Student: What is the target, and how does the starting design sit on it?

Tutor: The target is a response regulator from the Terrabacteria group, possibly just one domain, and the starting design is an 84-residue minibinder with no reliable placement on it. Every structure and effect we discuss is a computer prediction, not a measurement.

Student: Here is the target: MKSGDFAGVPRGRSVALVSDDLMFASQLQAAMRRARGSFALVVGDAVPQVTTLFVDLNTDPARRLELVATLRTQRPFLEIIGFCHHADRELRRRALALGATRVVNNGALQRVALRLAGVQIGETS

And here is the starting binder, our first baseline: QRSLLDYFREQFALFFRRLDDGDDDDPSFRIVVGPKQFRVSSDLDRRDLEEIVRVLFPPFFDSQQLDSFVRFVRDFLRRRRRRR

This is the structural model for those sequences.
Amino acid sequence: MKSGDFAGVPRGRSVALVSDDLMFASQLQAAMRRARGSFALVVGDAVPQVTTLFVDLNTDPARRLELVATLRTQRPFLEIIGFCHHADRELRRRALALGATRVVNNGALQRVALRLAGVQIGETS
Amino acid sequence: QRSLLDYFREQFALFFRRLDDGDDDDPSFRIVVGPKQFRVSSDLDRRDLEEIVRVLFPPFFDSQQLDSFVRFVRDFLRRRRRRR
Repeated sequence: MKSGDFAGVPRGRSVALVSDDLMFASQLQAAMRRARGSFALVVGDAVPQVTTLFVDLNTDPARRLELVATLRTQRPFLEIIGFCHHADRELRRRALALGATRVVNNGALQRVALRLAGVQIGETS
Repeated sequence: QRSLLDYFREQFALFFRRLDDGDDDDPSFRIVVGPKQFRVSSDLDRRDLEEIVRVLFPPFFDSQQLDSFVRFVRDFLRRRRRRR
């Protein structure tokens, strides 16, 4: 492992979101803008070539879970992050079993996107 | 007595306000609907805007409400351009 291989500071990260909720789309768009990465809102299942995919499991979860499974088969290394309400533990379990890399709570979405895009908030004492 | 149309106008304005300090050179924001990709800009024509609005907002809009909302979105994007 080279010391210069720092995965926590990516540039040009490309992100897609499968959702029809403008609130979640706004959160991810804002994060990707700060990170100077690209963002695609996908209404449906035609996911473009990206490095990270967020999947909104709050609506139409059966269809979106099928998409997760299909994409994991087609794109073995795609980072797939599902998100849903924190109380939906069975939905979280199912998404992970079908190939999601992670499942996060709705409230963590923007922070997770910023962290993946390598946006650092400087702290000095 | 807020109408659903007024609610969606507010949601659209909040969503696109975050583009106020952007410019056309920033990394792209796209909306993908089936085989089509739309770059969000003031240059979107009316047909593209109707398609985006129809898929992003529930289909309870009648044709007059849809037309009104599409005009609102187009005017909003054009005013954003002029403020630059």

What happens with aspartate in place of the binder's Ser28, in its strand, and leucine in place of Gly34, in a loop?

Tutor: Neither old residue has a dependable partner. The modelled interaction gets weaker, and the binder remains unsettled.

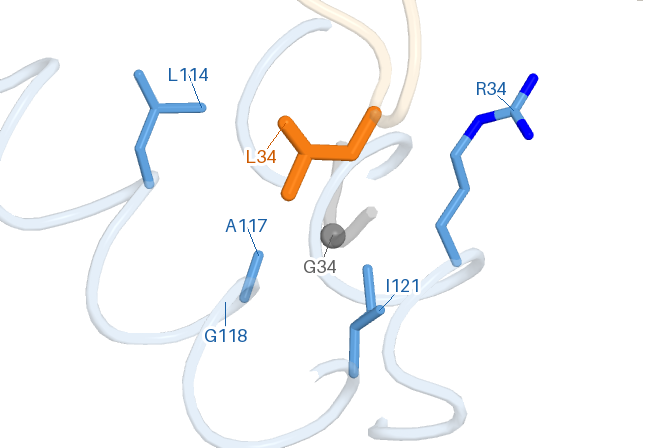
Leucine in place of Gly34 near target Leu114, Ala117 and Ile121, with the old binder laid onto the new pose; old side chains are gray, new ones orange and target residues blue. Throughout, dashed lines are the polar contacts of just the one model drawn; the text counts only contacts that most of the models share.

Student: What about tryptophan in place of Phe29, in the strand, and histidine in place of Val55, in the second helix?

Tutor: Their starting contacts are also unknown. The pair is expected to hurt, and no trustworthy pose emerges to explain why.

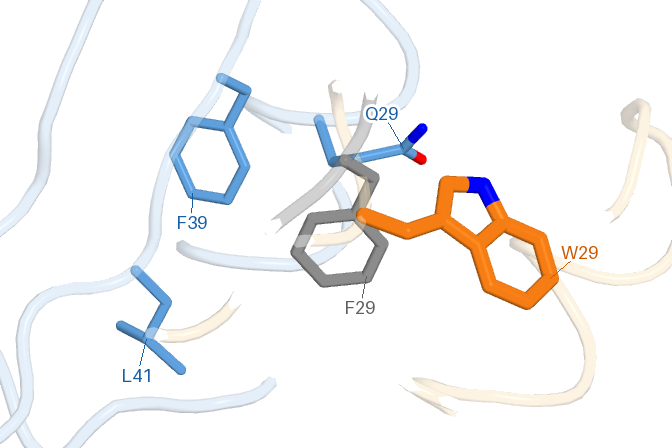
Tryptophan in place of Phe29, with target Gln29, Phe39 and Leu41.

Student: And threonine in place of Ser28, with glycine in place of Leu56 in the second helix?

Tutor: Again there are no firm contacts to start from. This design is predicted to bind more weakly and stays unplaced. Glycine might loosen the helix.

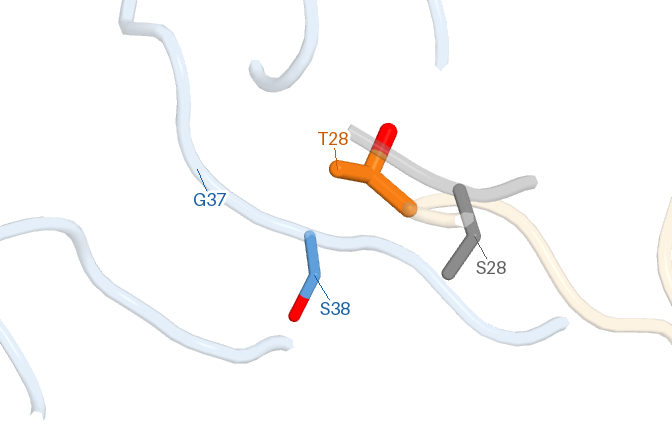
Threonine in place of Ser28, with target Gly37 and Ser38.

Student: Suppose we put methionine in place of Phe15, in the first helix, and tyrosine in place of Leu56.

Tutor: Both old residues are hydrophobic, with no established partners. The modelled interaction weakens, and the placement is still too uncertain to suggest a cause.

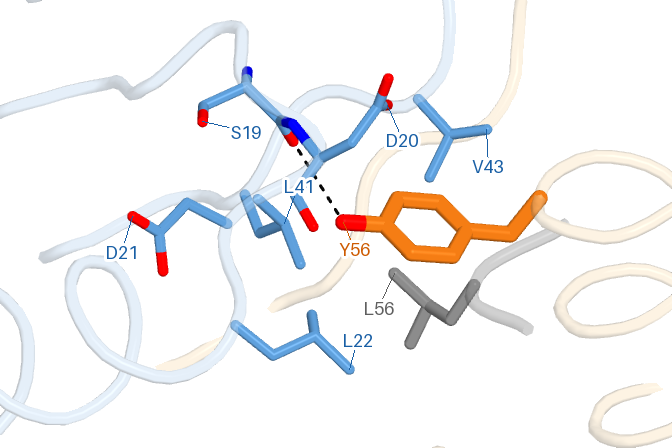
Tyrosine in place of Leu56, with target Leu22, Leu41 and Val43.

Student: How about serine in place of both Pro27, just before the strand, and Arg30, within it?

Tutor: Neither has a defined contact beforehand. The design is predicted to bind more tightly and becomes the baseline. It now has a definite pose: Ser27 rests against target Arg36, and Ser30 forms backbone hydrogen bonds with target Phe39 and Leu41, pairing strand with strand. Losing a rigid proline or a long, charged arginine may allow that pairing, but we can't tell which matters.

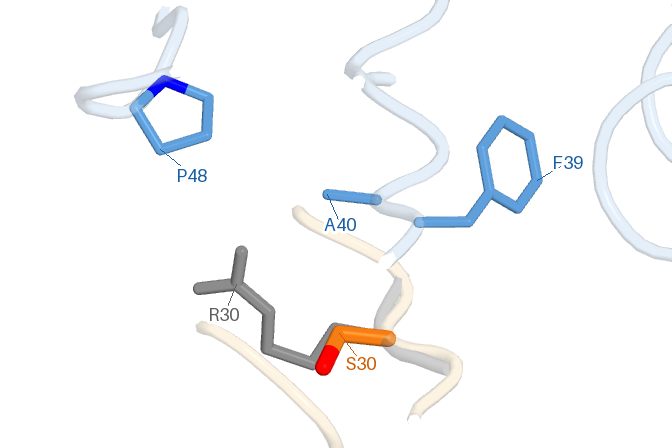
Serine in place of Arg30, with target Phe39, Ala40 and Pro48.

Student: From there, what does isoleucine in place of Phe29 do?

Tutor: The binder's ring lies against target Gln29 and Phe39. This swap is expected to hurt, and the pose becomes uncertain. Isoleucine is hydrophobic and suits strands, so the likely issue is phenylalanine's particular size and flat shape.

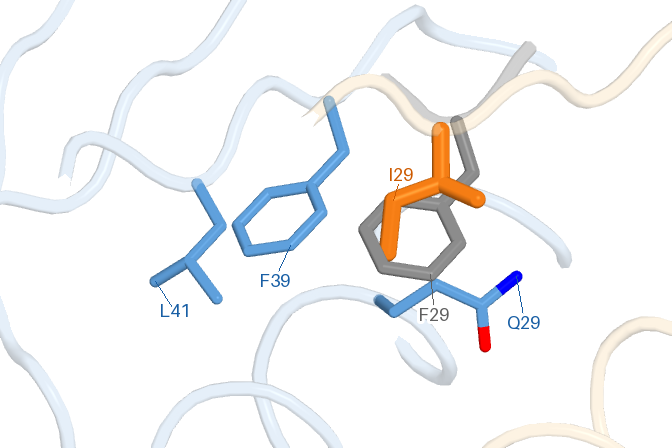
Isoleucine in place of Phe29, with target Gln29, Phe39 and Leu41.

Student: What about tyrosine in place of Leu19 and alanine in place of Ile31?

Tutor: Leu19, in the first helix, leans on target Gln29, while Ile31, in the strand, grazes target Leu41 and Val43. The modelled interaction gets much weaker, and the binder loses its footing. Tyrosine may crowd the interface, or alanine may leave the strand poorly supported.

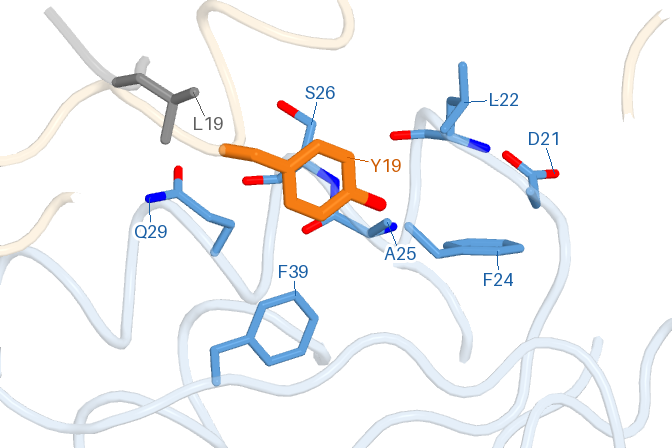
Tyrosine in place of Leu19 near target Ala25, Ser26 and Gln29, with the variant laid onto the earlier design's pose.

Student: And glutamine in place of Arg18, with glutamate in place of Ile31?

Tutor: Arg18, in the first helix, hydrogen-bonds through its backbone to target Arg33, and Ile31 has those light hydrophobic contacts. Predicted binding is far weaker, with no dependable pose. A charge beside target Leu41 and Val43 could be costly, though the glutamine may contribute.

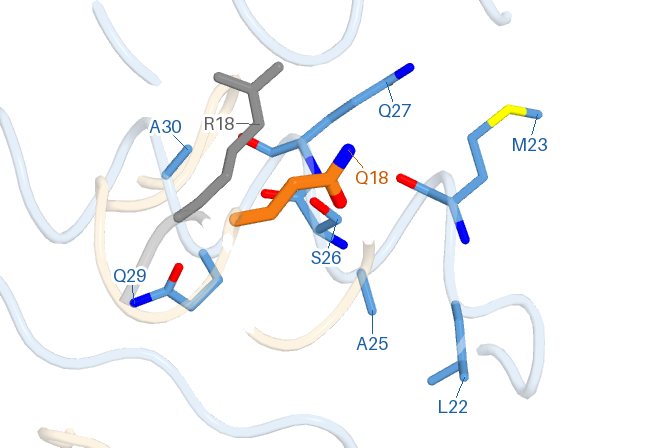
Glutamine in place of Arg18 near target Ser26, Gln29 and Ala30, with the variant laid onto the earlier design's pose.

Student: Take methionine in place of Phe15, leucine in place of Ser30 and tyrosine in place of Gly34.

Tutor: Phe15 sits against Leu22, Ala25 and Ser26 on the target's helix, Ser30 pairs with the target's strand, and Gly34 brushes target Val43 and Ala46. Together the swaps are expected to hurt badly, and the binder no longer settles. Added bulk at 30 or 34 might obstruct the pairing.

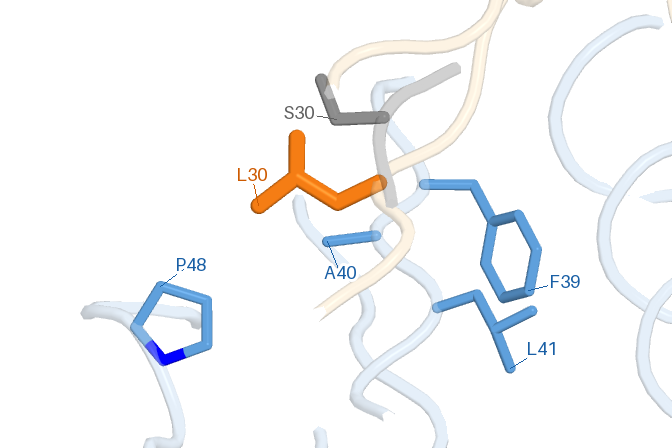
Leucine in place of Ser30 near target Phe39, Ala40 and Leu41, with the variant laid onto the earlier design's pose.

Student: What about glycine in place of both Arg18 and Pro58?

Tutor: Arg18 has its backbone bond to target Arg33, and Pro58, in the second helix, has no lasting target contact. The modelled interaction gets stronger, so both swaps join the baseline. Gly18 keeps the bond and Gly58 stays clear of the target, so the contacts don't explain the gain.

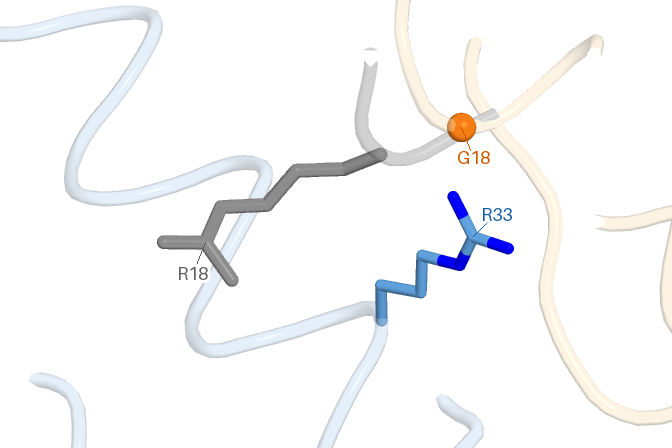
Glycine in place of Arg18 near target Arg33, with the old binder laid onto the new pose.

Student: And leucine in place of Phe15, alone?

Tutor: In this baseline the ring touches target Ala25, Ser26 and Leu41. The design is predicted to bind much more tightly, and leucine is carried forward. It still meets Ala25 and Ser26, while the binder's Leu56 now reaches target Leu41 and its Asp21 forms a salt bridge with target Arg33. A more compact side chain probably lets the surrounding surfaces fit better.

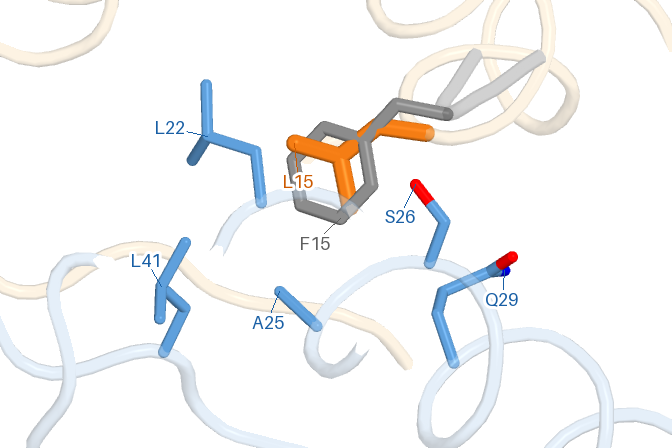
Leucine in place of Phe15, with target Ala25, Ser26 and Leu41.

Student: Next door, what about methionine in place of Leu14?

Tutor: Leu14 only skims target Ser26 and Gln29. The modelled interaction is essentially unchanged, so the baseline stays. Methionine skims the same residues, suggesting a peripheral position. The salt bridge from the binder's Asp21 disappears, so it seems dispensable.

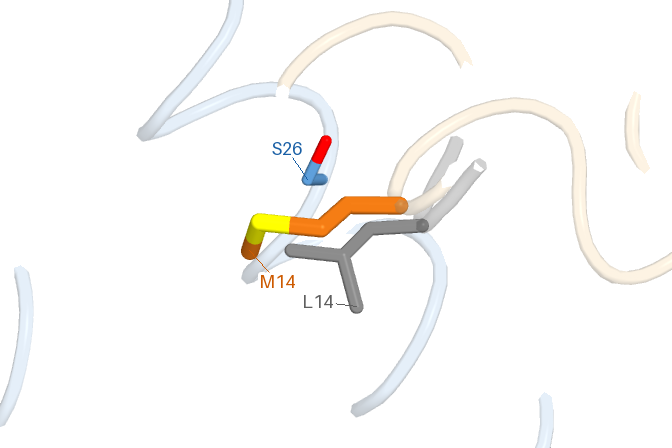
Methionine in place of Leu14, with target Ser26.

Student: Consider alanine in place of Ser28, proline in place of Ser30 and alanine in place of Leu56.

Tutor: Ser28 makes backbone bonds with target Gly37 and Phe39, Ser30 with Phe39 and Leu41, and Leu56 covers Leu41. The modelled interaction gets far weaker, leaving the placement in doubt. Proline lacks the backbone NH that position 30 probably donates, and alanine at 56 offers less hydrophobic surface, but their effects aren't separated.

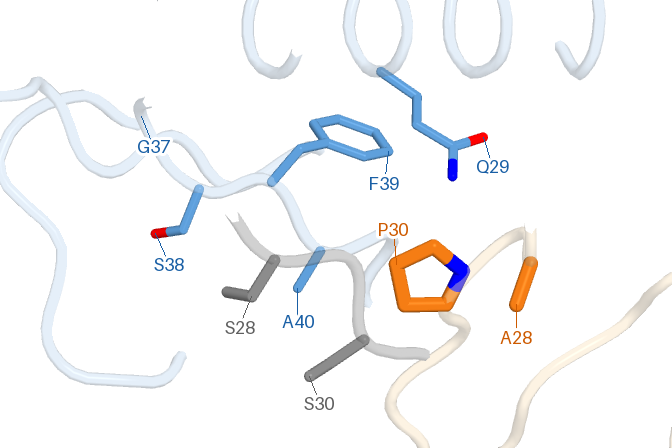
Proline in place of Ser30 and alanine in place of Ser28, with target Gly37, Ser38, Phe39 and Ala40.

Student: What about arginine in place of Tyr7, glutamine in place of Leu56 and leucine in place of Phe57?

Tutor: Tyr7, in the first helix, lies against target Met23, while Leu56 and Phe57, in the second, meet target Leu41 and Leu22. This is expected to hurt a great deal, and no stable placement remains. Putting charged, polar or smaller side chains against these greasy residues likely spoils the packing.

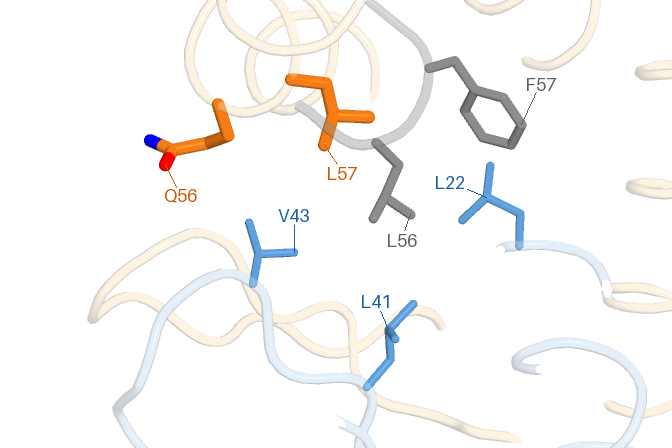
Glutamine in place of Leu56 and leucine in place of Phe57 near target Leu22, Leu41 and Val43, with the variant laid onto the earlier design's pose.

Student: And glutamate in place of Gln11, glycine in place of Asp26 and valine in place of Ile31?

Tutor: All make glancing contacts: Gln11, in the first helix, with target Leu22, Met23 and Ser26; Asp26, in the loop, with Arg36 and Gly37; and Ile31 with Leu41. Predicted binding tightens, making this the baseline. The new residues still touch lightly, with Val31 also reaching target Val43. However, the binder's Asp25 gains a salt bridge with target Arg33 and a backbone bond to Arg36, and Ser27 settles against Arg33. Glycine may let the loop bend into place, though no swap can be credited alone.

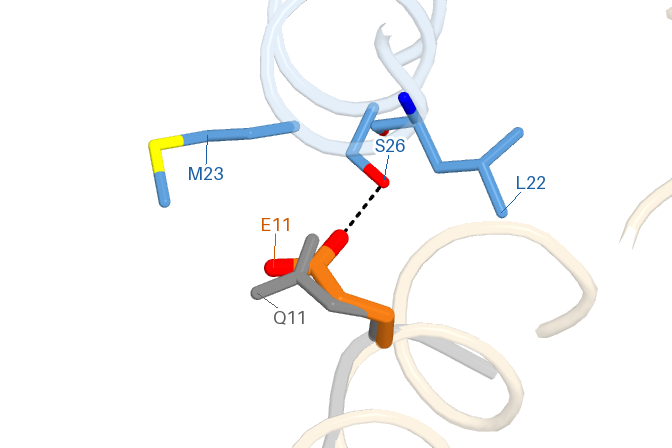
Glutamate in place of Gln11, with target Leu22, Met23 and Ser26.

Student: How about proline in place of Ser28 and glutamate in place of Pro35?

Tutor: Ser28 has its backbone bonds to target Gly37 and Phe39, and Pro35, in a loop, has no consistent partner. The design is predicted to bind about as tightly, and the baseline stands. Pro28 loses the Gly37 bond, keeps the Phe39 bond and rests on target Ser38, while Glu35 grazes target Ala46. The binder's Ser27 gains a bond to target Arg33's backbone, but its Arg17 comes near that same positive residue. Gains and losses may cancel.

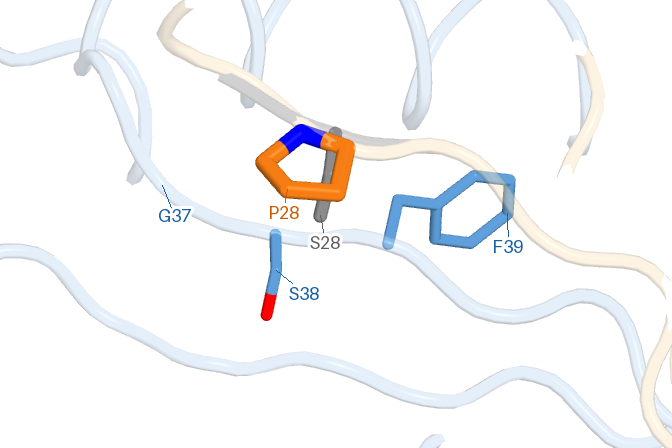
Proline in place of Ser28, with target Gly37, Ser38 and Phe39.

Student: Which design is best overall?

Tutor: The one with Glu11, Leu15, Gly18, Gly26, Ser27, Ser30, Val31 and Gly58. It has a confidently modelled interface and is predicted to bind far more tightly than the start: QRSLLDYFREEFALLFRGLDDGDDDGSSFSVVVGPKQFRVSSDLDRRDLEEIVRVLFGPFFDSQQLDSFVRFVRDFLRRRRRRR

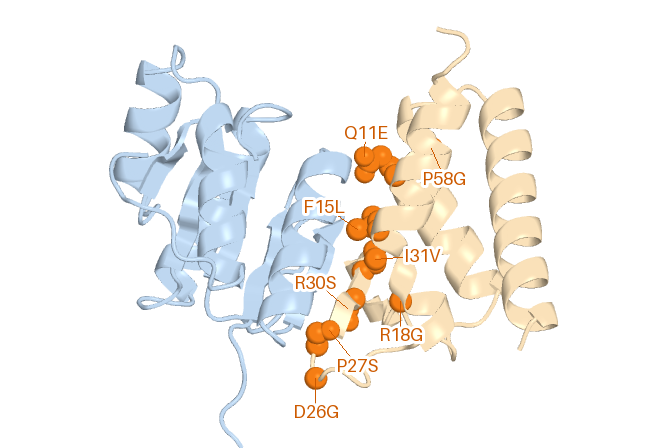
The final complex, with the target pale blue, the binder pale orange and side chains that differ from the start as orange spheres.

Student: So what does this target want?

Tutor: The predictions favor a binder strand that pairs, through the backbone of Ser28, Ser30 and Val32, with the target's Gly37, Phe39, Leu41 and Val43. Around it they favor hydrophobic cover: Phe29 against target Gln29, Phe39 and Leu41; Val32 against Val42 and Pro48; Val33 and Val55 against Val43; Leu56 against Leu41; and Phe8, Phe57 and Phe60 around Leu22. Leucine suits position 15, facing target Ala25, better than phenylalanine, and a loop with an acidic Asp25 and a small Ser27 suits target Arg33 and Arg36.

They argue against isoleucine at 29. More tentatively, since those swaps come in groups, they discourage bulk or proline at 30, alanine or a charge at 31, and small or polar residues at 56.